Side-chain replacements in a nanobody designed against a ParB protein

The starting design was a 119-residue nanobody (VHH), modelled with its three complementarity-determining regions (CDRs) and part of its framework against a patch of helices and loops on the target. That target was the bacterial plasmid partition protein-like protein ParB, possibly a single domain of it.

Target sequence: MAHTLAVANQKGGVGKTSTTFHLAGAAARRGLRTLVIDADPQGNLTSSLGPADLAADSVGLADALSPNTDETLSDVIVQTEWEGVDLVPTTGTTLAAVQQEIASLSLGREHVMRQRLEQLGDTYELVLIDCPPSLDALSINAFTAASEVVVVTHADKYAGEGLIKLAGTMSQVRQFCARPDLRIAGIIFNAYDPNVKEQAHWYREINAAAEQMEIPVVHPPVPKRITLVECTFSGTRLDLSRDRRAADLVPIFDRHLRTLHPAS

Starting nanobody: EVQLVESGGGLVQPGGSLTLSCAASGSTFSLYAMAWYRQAPGKKRELVAGINRNGGAIYMDSVKGRFTISRDNAKNSVYLQMNSLRAEDTAVYYCAAVLKRSGYQEGYWGQGTLVTVSS

Predicted starting complex, target first:
């Protein structure tokens, strides 16, 4: 079975999708057979990573999860322009409706994504799930399907509240979704500026709290760089960017992936 | 290929508002992510806001809460509503259609429209 990482946050705007995008770039650089799943109804990861000719009404994750279709994940996977990296896209507006269909199931509603992923067998070494920004049925499905959860956050006063809420949700998944083994693989701090005293303060406080909770922190923190946002938006892999500032950022995500998915 | 034409720039007082428009022609507009960039005198061009094919928007911190990007695929147009304008918003604003290619940052750019915020 593939090593499956659910990339999650409690609040939009902390760089979850950008982190997923750049980790997929690191996976491509390592030659890992990788599937990336866009589980955010906004479809931002698909816009960044999907092929340029992907139709606006293309089948995607919604079709593979709907109890009302016969589509499988294999039926909806598309190749990206990055060799070895495939995508389950989210296009149009149907994923939000399918989330409600899943929430209405009387049995097995938390296991829909897990069951679909099991059908892929050993096709992929790594699966990255870009979770929606809220803790709802689709996020519960992603957590239940995942080997581990990766938390993306900012170093601010709200990150502690977000971490506590996420830990509570994961405790419920462990207890009620037959996943007693589910854990947080690590916390990634995004858009971090150590010269901002408040960020440096909260970075230290959250690292200390994470240590007490035995939750790993993934190092180094991702710096605040417009280059990261621009590459994500344009769909440009960092190592292939013509912007010379991108080269200095490549090792950060390569190290993150080595931490989250160690070499065998 | 897509061609982009911006309009709506002008002189405005601090605290005022402007709406920029970008009309696209040529290729299928609905397949592109669209963005507004700006370039102030003596500075590099910087991203202001972007909007993906599905309407999901991103904003740089300096404009969040004041600017709104939107798109109308039926009219092949993208808009930037700029409220609470400040002198630091003075720049030439460019519309861009973002083409996703492996290893290439290929974009289609408009000619720009000048926004001047001055009392």
């Amino acid at each position: 079975m593939a090593h499956t990482l659910a990339v999650a946050n409690q609040k939009g705007g902390v760089g979850k999708t950008s982190t997923t995008f750049h980790l997929a770039g690191a996976a491509a650089r390592r030659g890992l057979r990788t599937l990336v799943i866009d589980a955010d109804p906004q479809g931002n990861l698909t816009s960044s990573l999907g092929p340029a000719d992907l139709a606006a009404d293309s089948v995607g994750l919604a079709d593979a999860l709907s109890p009302n279709t016969d589509e499988t994940l294999s039926d909806v996977i598309v190749q990206t322009e990055w060799e070895g990296v495939d995508l389950v896209p989210t296009t149009g507006t149907t994923l939000a409706a399918v989330q409600q269909e899943i929430a209405s199931l009387s049995l097995g509603r938390e296991h829909v994504m897990r069951q679909r992923l099991e059908q892929l067998g050993d096709t992929y070494e790594l699966v990255l799930i870009d979770c929606p920004p809220s803790l709802d049925a689709l996020s519960i499905n992603a957590f239940t399907a995942a080997s581990e959860v990766v938390v993306v956050t900012h170093a601010d006063k709200y990150a502690g509240e977000g971490l506590i809420k996420l830990a509570g949700t994961m405790s419920q998944v462990r207890q009620f979704c037959a996943r007693p083994d589910l854990r947080i693989a690590g916390i990634i701090f995004n858009a971090y500026d150590p010269n901002v005293k408040e960020q440096a303060h909260w970075y230290r406080e959250i690292n200390a709290a994470a240590e007490q909770m035995e939750i790993p922190v993934v190092h180094p923190p991702v710096p605040k760089r417009i280059t990261l946002v621009e590459c994500t938006f344009s769909g440009t892999r960092l190592d292939l960017s013509r912007d010379r500032r991108a080269a200095d950022l490549v090792p950060i995500f390569d190290r993150h992936l080595r931490t989250l998915h160690p070499a065998s | 290929e897509v061609q982009l034409v911006e309009s709506g720039g002008g002189l405005v007082q601090p605290g005022g508002s402007l709406t920029l428009s970008c009309a696209a022609s040529g290729s299928t507009f609905s397949l592109y992510a669209m963005a507004w960039y700006r370039q102030a005198p003596g500075k590099k061009r910087e991203l202001v806001a972007g909007i993906n094919r599905n309407g999901g928007a991103i904003y740089m911190d300096s404009v969040k809460g004041r600017f709104t990007i939107s798109r109308d695929n039926a009219k092949n147009s993208v808009y930037l509503q700029m409220n609470s304008l400040r002198a630091e918003d003075t720049a030439v604003y460019y519309c861009a259609a973002v083409l996703k290619r492996s290893g290439y940052q290929e974009g289609y750019w408009g000619q720009g429209t000048l926004v001047t915020v001055s009392s």

All structures were predicted, and the effect of each replacement was judged from computation, without measurement. Residues are numbered sequentially along each chain, not by an antibody scheme.

Binder Ala33, Ala35 and Ile58 gathered around target Phe233, while binder Val98 and Gln105 lay against target Ser234. Binder Asn52, Arg53 and Lys100 hydrogen-bonded to the target segment running from Asn44 to Leu54. In the framework, Leu47 and Met60 rested on target Glu230 and Ile226, respectively, Asp61 formed a salt bridge with target Lys224, and Lys44 sat near the like charge of target Arg245.

1. Design I51Y/R53V altered CDR2, where Ile51 grazed target Phe233 and Arg53 hydrogen-bonded to the backbone of target Leu54. The pair was predicted to be deleterious relative to the starting design. The nanobody could not be placed reliably, so its new contacts were unknown. A valine side chain cannot hydrogen-bond and tyrosine needs more room than isoleucine, but neither effect was isolated.

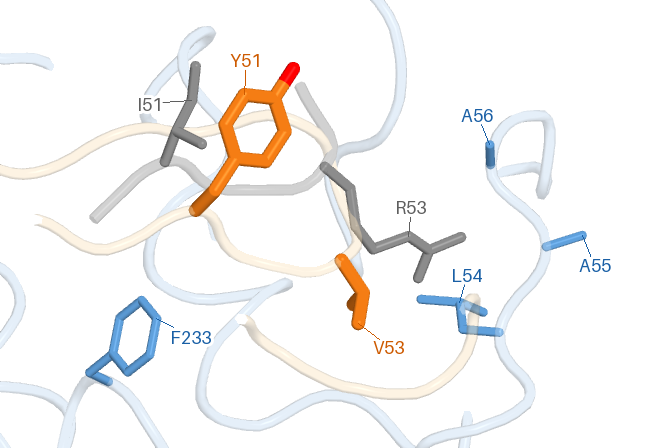
Binder replacements I51Y/R53V near target Leu54 and Phe233, with old side chains in gray, new ones in orange and target residues in blue. Here and below, any dashes link polar atoms that lie close in one sampled model; a bond that most other predictions lack is treated as absent in the text.

2. Design R53I/G103Q/Q105Y replaced the same arginine and two CDR3 residues: Gly103, which brushed target Leu240, and Gln105, which lay against target Ser234. The result was a predicted loss. No dependable binding geometry emerged, and the added bulk in CDR3 could not be separated from the removal of the arginine.

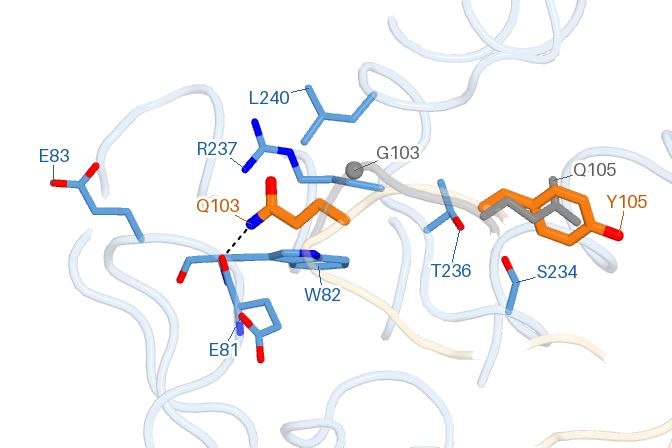
Binder replacements G103Q/Q105Y with target Glu81, Ser234, Thr236, Arg237 and Leu240.

3. Design G50I/S102K enlarged two small binder residues, Gly50 at the edge of target Phe233 and Ser102 in light contact with target Glu81. It was predicted to be deleterious. The arrangement of the complex was uncertain, leaving no evidence that the lysine paired with the glutamate. Isoleucine may have crowded the space around target Phe233.

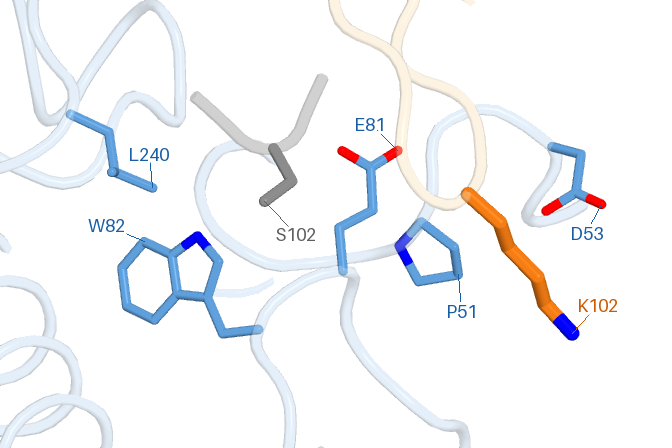
Binder replacement S102K, superimposed on the earlier design's pose, near target Asp53, Glu81 and Trp82.

4. Design I58V/K100R made two conservative replacements. Binder Ile58 had pressed against target Phe233, and Lys100 had contacted target Ser48 while hydrogen-bonding to the backbone of Ser47 and Gly50. A predicted loss followed, with no trustworthy placement of the nanobody. Valine, shorter by a carbon, may have covered the phenylalanine less well, although the arginine could also have contributed.

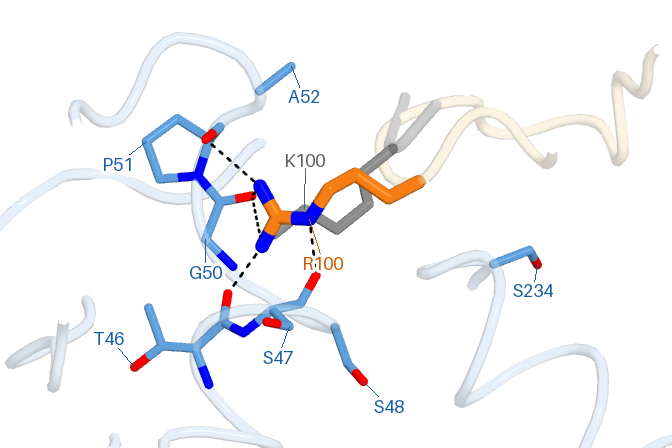
Binder replacement K100R beside target Ser47, Ser48 and Gly50.

5. Design K100R/S102G combined the same lysine replacement with removal of the serine side chain near target Glu81. It was predicted to be neutral, and the starting design remained the running best. Binder Arg100 hydrogen-bonded to the backbone of target Thr46 and Ser47, and the Gly102 backbone bonded to target Glu81. Arginine thus seemed an acceptable donor here, which cast suspicion on I58V in design 4, unless the glycine was offsetting a cost.

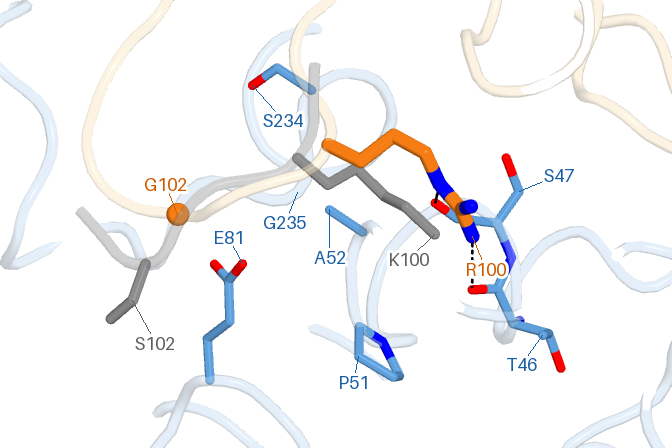
Binder replacements K100R/S102G with target Thr46, Ser47 and Glu81.

6. Design N52Y changed a single CDR2 residue, which had hydrogen-bonded to target Asn44 and leaned on Ser47. The replacement was predicted to be beneficial and entered the running best. Binder Tyr52 lay against target Asn44, Ser47 and Phe233 and hydrogen-bonded to Ser48. Binder Arg53 gained a bond to the target Ala52 backbone and Asn54 gained one to target Ser47, while Met60 lost its contact with target Ile226. The ring probably helped by spanning two target helices, offering a nonpolar face together with a polar tip.

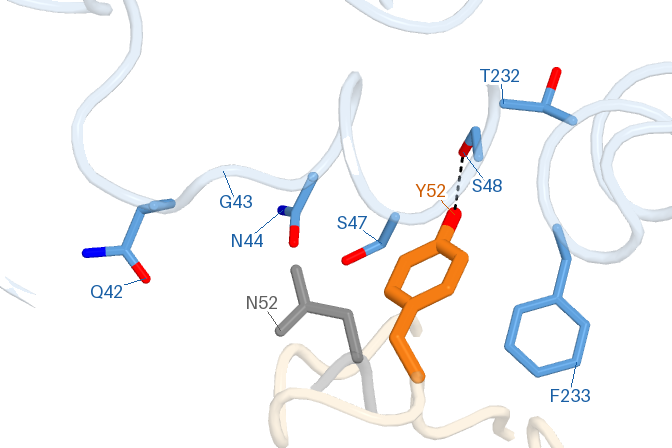
Binder replacement N52Y among target Asn44, Ser47, Ser48 and Phe233.

7. Design N54D/Y104G replaced binder Asn54, now bonded to target Ser47, and Tyr104, which skimmed target Thr236, Leu240 and Arg242. Against the new running best, this was a predicted loss. The pair added a negative charge to CDR2 and flexibility to CDR3, but the model was too uncertain for contacts to explain the result.

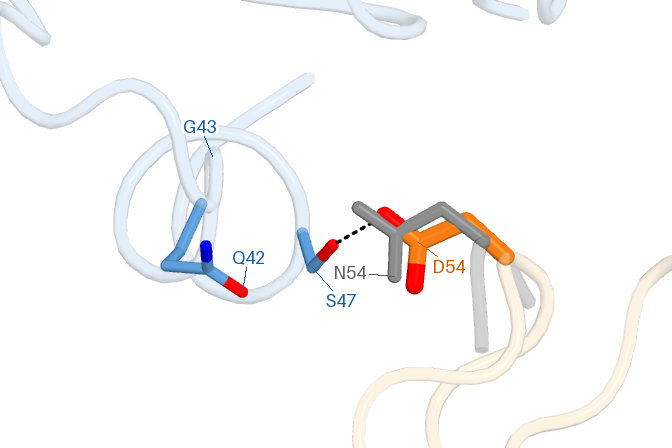
Binder replacement N54D near target Gln42, Gly43 and Ser47.

8. Design Y52S/Y104P removed two binder tyrosines, the one spanning target Ser47 and Phe233 and the one near target Leu240. It was predicted to be deleterious and gave no well-defined complex. Serine was probably too short to fill the place of the ring, and proline may separately have constrained CDR3.

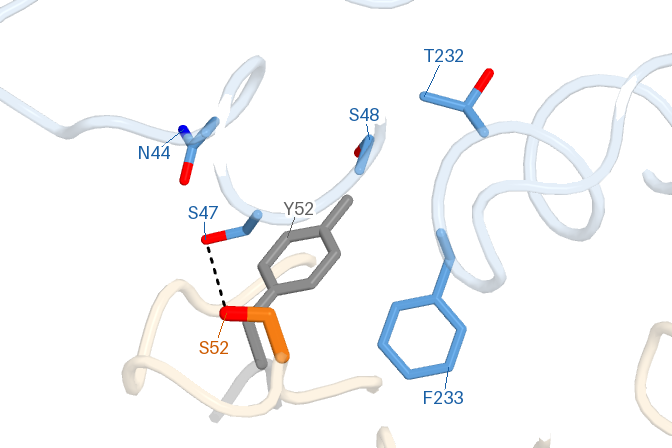
Binder replacement Y52S with target Asn44, Ser47, Ser48 and Phe233.

9. Design Y52T exchanged only the tyrosine that touched target Asn44, Ser47, Ser48 and Phe233. The predicted loss was large, and the nanobody no longer had a reliable orientation. This isolated the importance of binder position 52. Threonine retains a hydroxyl, so the reach and broad surface of tyrosine were the likely missing features.

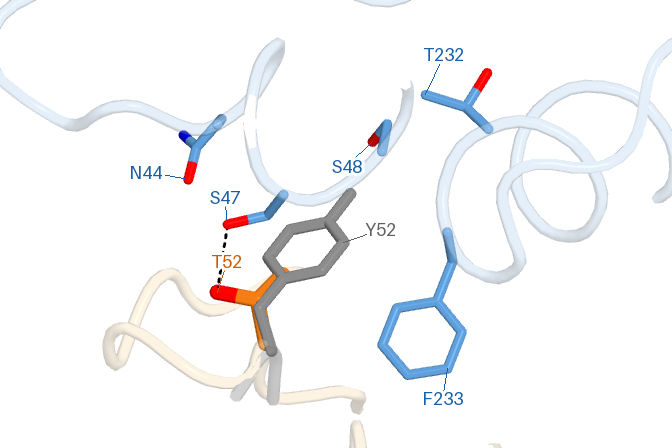
Binder replacement Y52T with target Ser47, Ser48, Thr232 and Phe233.

10. Design A33N/E106D changed Ala33 in CDR1, which rested on target Phe233, and Glu106 in CDR3, which had no consistent partner. It brought a predicted gain, and both replacements were carried forward. Binder Asn33 stayed against target Phe233 and hydrogen-bonded to its backbone and that of Ser47, while Asp106 formed a salt bridge with target Arg242. Binder Asn54 gained a bond to target Asn44, and Arg53 lost its bond to target Ala52. Either new polar side chain could have accounted for the gain.

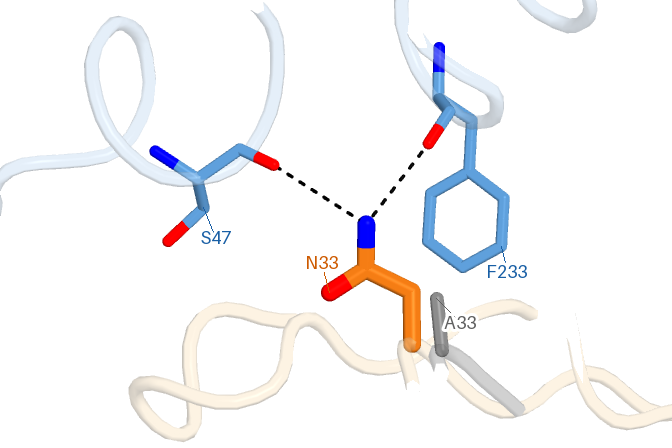
Binder replacement A33N beside target Ser47 and Phe233.

11. Design N54D/G56K/S102G altered three binder positions. Asn54 had bonded to target Asn44, Ser47 and the backbone of Gln42 and Gly43; Gly56 had just reached target Asn44; and Ser102 had no stable contact. The combination was predicted to be beneficial and became the running best. Binder Asp54 and Lys56 both hydrogen-bonded to target Ser47, the lysine lay over target Gly43, and Gly102 grazed target Glu81. Binder Arg53 regained its bond to target Ala52, while Tyr52 and Val98 lost packing against target Asn44 and Phe233, respectively. Because N54D and S102G had appeared earlier without a gain, the lysine was a plausible contributor, perhaps also by balancing the aspartate's charge, but it was not tested alone.

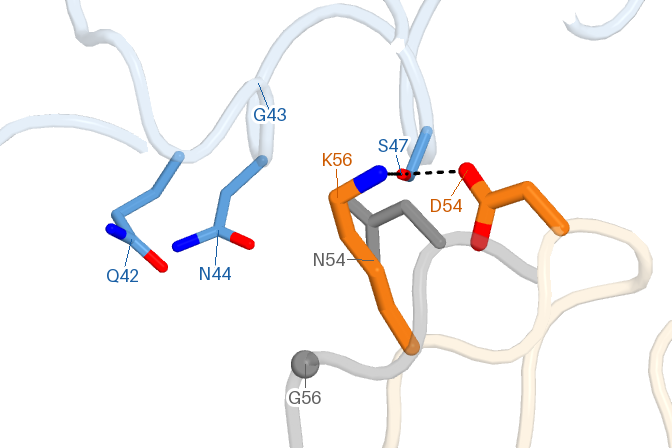
Binder replacements N54D/G56K with target Gln42, Gly43, Asn44 and Ser47.

12. Design D54G/K56N replaced both of those CDR2 partners of target Ser47. A large predicted loss resulted. Binder Gly54 made no lasting contact, and Asn56 bonded to target Asn44 instead. Giving up the bonds to target Ser47 and the cover over Gly43 was the likely cost, and it was not made good by binder Lys44 moving away from target Arg245.

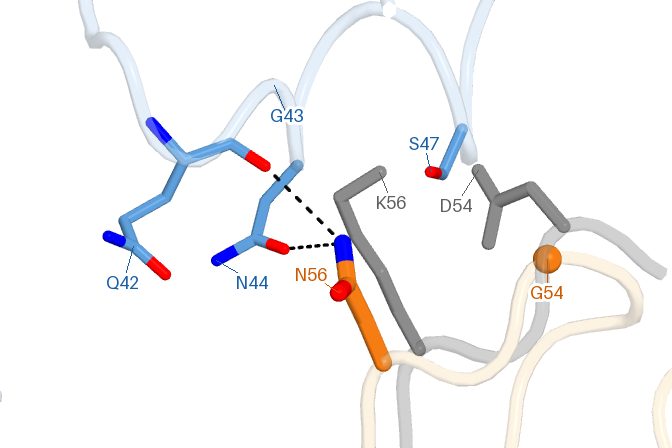
Binder replacements D54G/K56N near target Gly43, Asn44 and Ser47.

13. Design I51Y/R53I changed binder Ile51, still marginal to target Phe233, and Arg53, which lay against target Ala52 and bonded to the backbone of target Pro51 and Ala52. It was predicted to be neutral and was not retained. Binder Tyr51 and Ile53 only brushed target Phe233 and Ala52, respectively. New backbone hydrogen bonds from binder Leu47, Gly102 and Gly103 to target Glu230, Glu81 and Arg237 may have compensated. The contrast with designs 1 and 2 suggested that the arginine mattered less once CDR2 had other anchors.

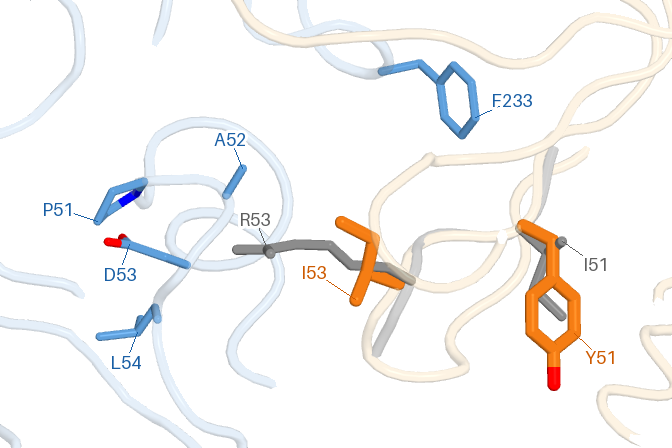
Binder replacements I51Y/R53I with target Pro51, Ala52, Leu54 and Phe233.

14. Design Y104G/Q105S shortened two CDR3 residues: Tyr104, which now rested on target Leu240, and Gln105, which lightly touched target Thr236 and Arg242. The predicted gain was large, and the pair joined the running best. Binder Ser105 hydrogen-bonded to target Thr236, while Gly104 skimmed target Gly235, Thr236 and Leu240. The binder backbone also bonded to target Glu81 through Gly102 and to the target Arg237 backbone through Gly103. A slimmer, more flexible loop probably settled more readily against the target. However, those backbone bonds had appeared in design 13 without a net gain, and Y104G had been part of the loss in design 7, so any benefit seemed to depend on context.

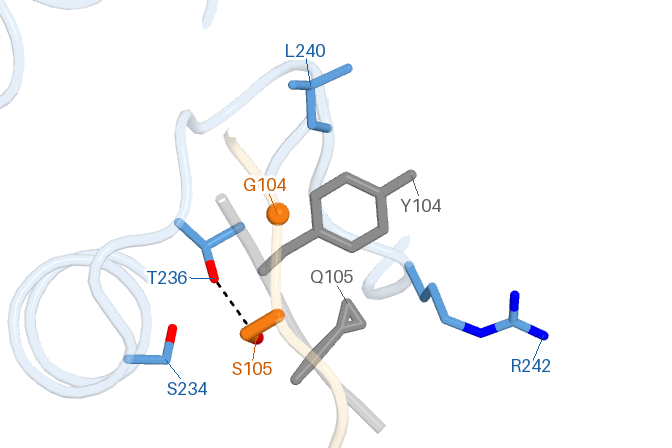
Binder replacements Y104G/Q105S beside target Ser234, Thr236, Leu240 and Arg242.

15. Design Y52R/R101Y replaced binder Tyr52, which lay against target Ser47 and Phe233 and bonded to Ser48, and Arg101, which grazed target Glu81. It was predicted to be strongly deleterious. Binder Arg52 kept the tyrosine's contacts and added a bond to the target Thr232 backbone, Tyr101 remained at the edge of target Glu81, and Arg53 lost its bond to the target Leu54 backbone. These contacts did not explain the size of the loss. Partly burying a charge at position 52 may have been costly, but R101Y could not be excluded.

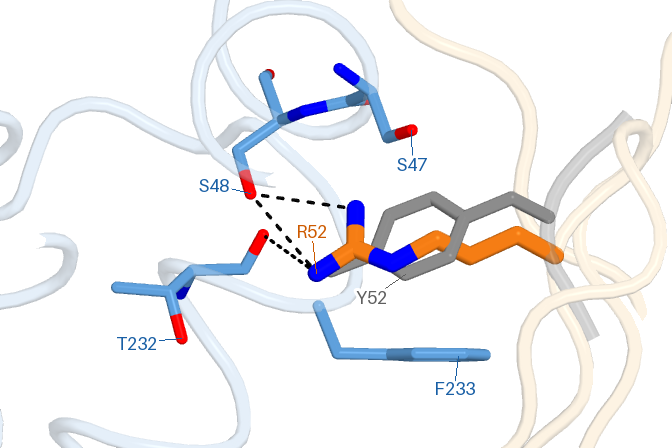
Binder replacement Y52R among target Ser47, Ser48, Thr232 and Phe233.

The best design overall was design 14, carrying A33N/N52Y/N54D/G56K/S102G/Y104G/Q105S/E106D. It showed a large predicted gain over the start and a confidently modelled interface.

Final nanobody: EVQLVESGGGLVQPGGSLTLSCAASGSTFSLYNMAWYRQAPGKKRELVAGIYRDGKAIYMDSVKGRFTISRDNAKNSVYLQMNSLRAEDTAVYYCAAVLKRGGGSDGYWGQGTLVTVSS

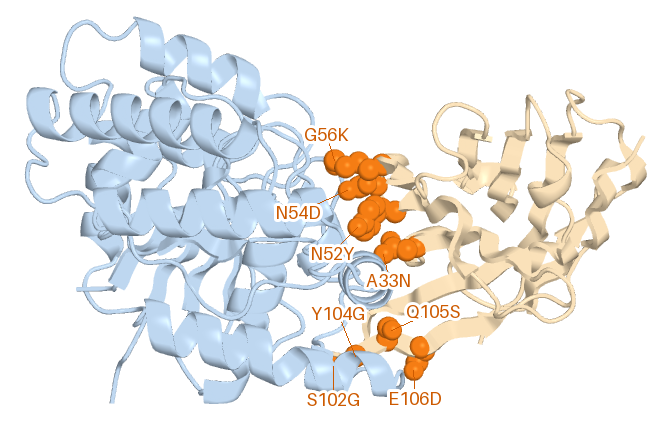
The final complex, with the target in pale blue, the binder in pale orange and the side chains that differ from the start as orange spheres.

Overall, the predictions favored a binder that enclosed target Phe233 and supplied hydrogen bonds around target Ser47 and Ser48. Tyrosine at binder position 52 did both and was the best-supported preference. Binder Asn33, Ala35 and Ile58 completed the enclosure, Asp54 and Lys56 offered polar groups to target Ser47, and a long donor at position 100, lysine or possibly arginine, reached the target backbone. In CDR3, the predictions favored small residues, with glycines at 102 to 104 and serine at 105 lying along target Glu81, Thr236 and Arg237. Binder Val98 and Met60 provided nonpolar contacts and Asp61 paired with target Lys224, whereas the Asp106 salt bridge was not among the final contacts. The clearest thing to avoid was a short side chain at binder position 52. On the weaker evidence of combined replacements, the predictions also disfavored arginine at 52, bulk at 50, a shorter side chain at 58, and removing the side-chain chemistry of Asp54 and Lys56 together.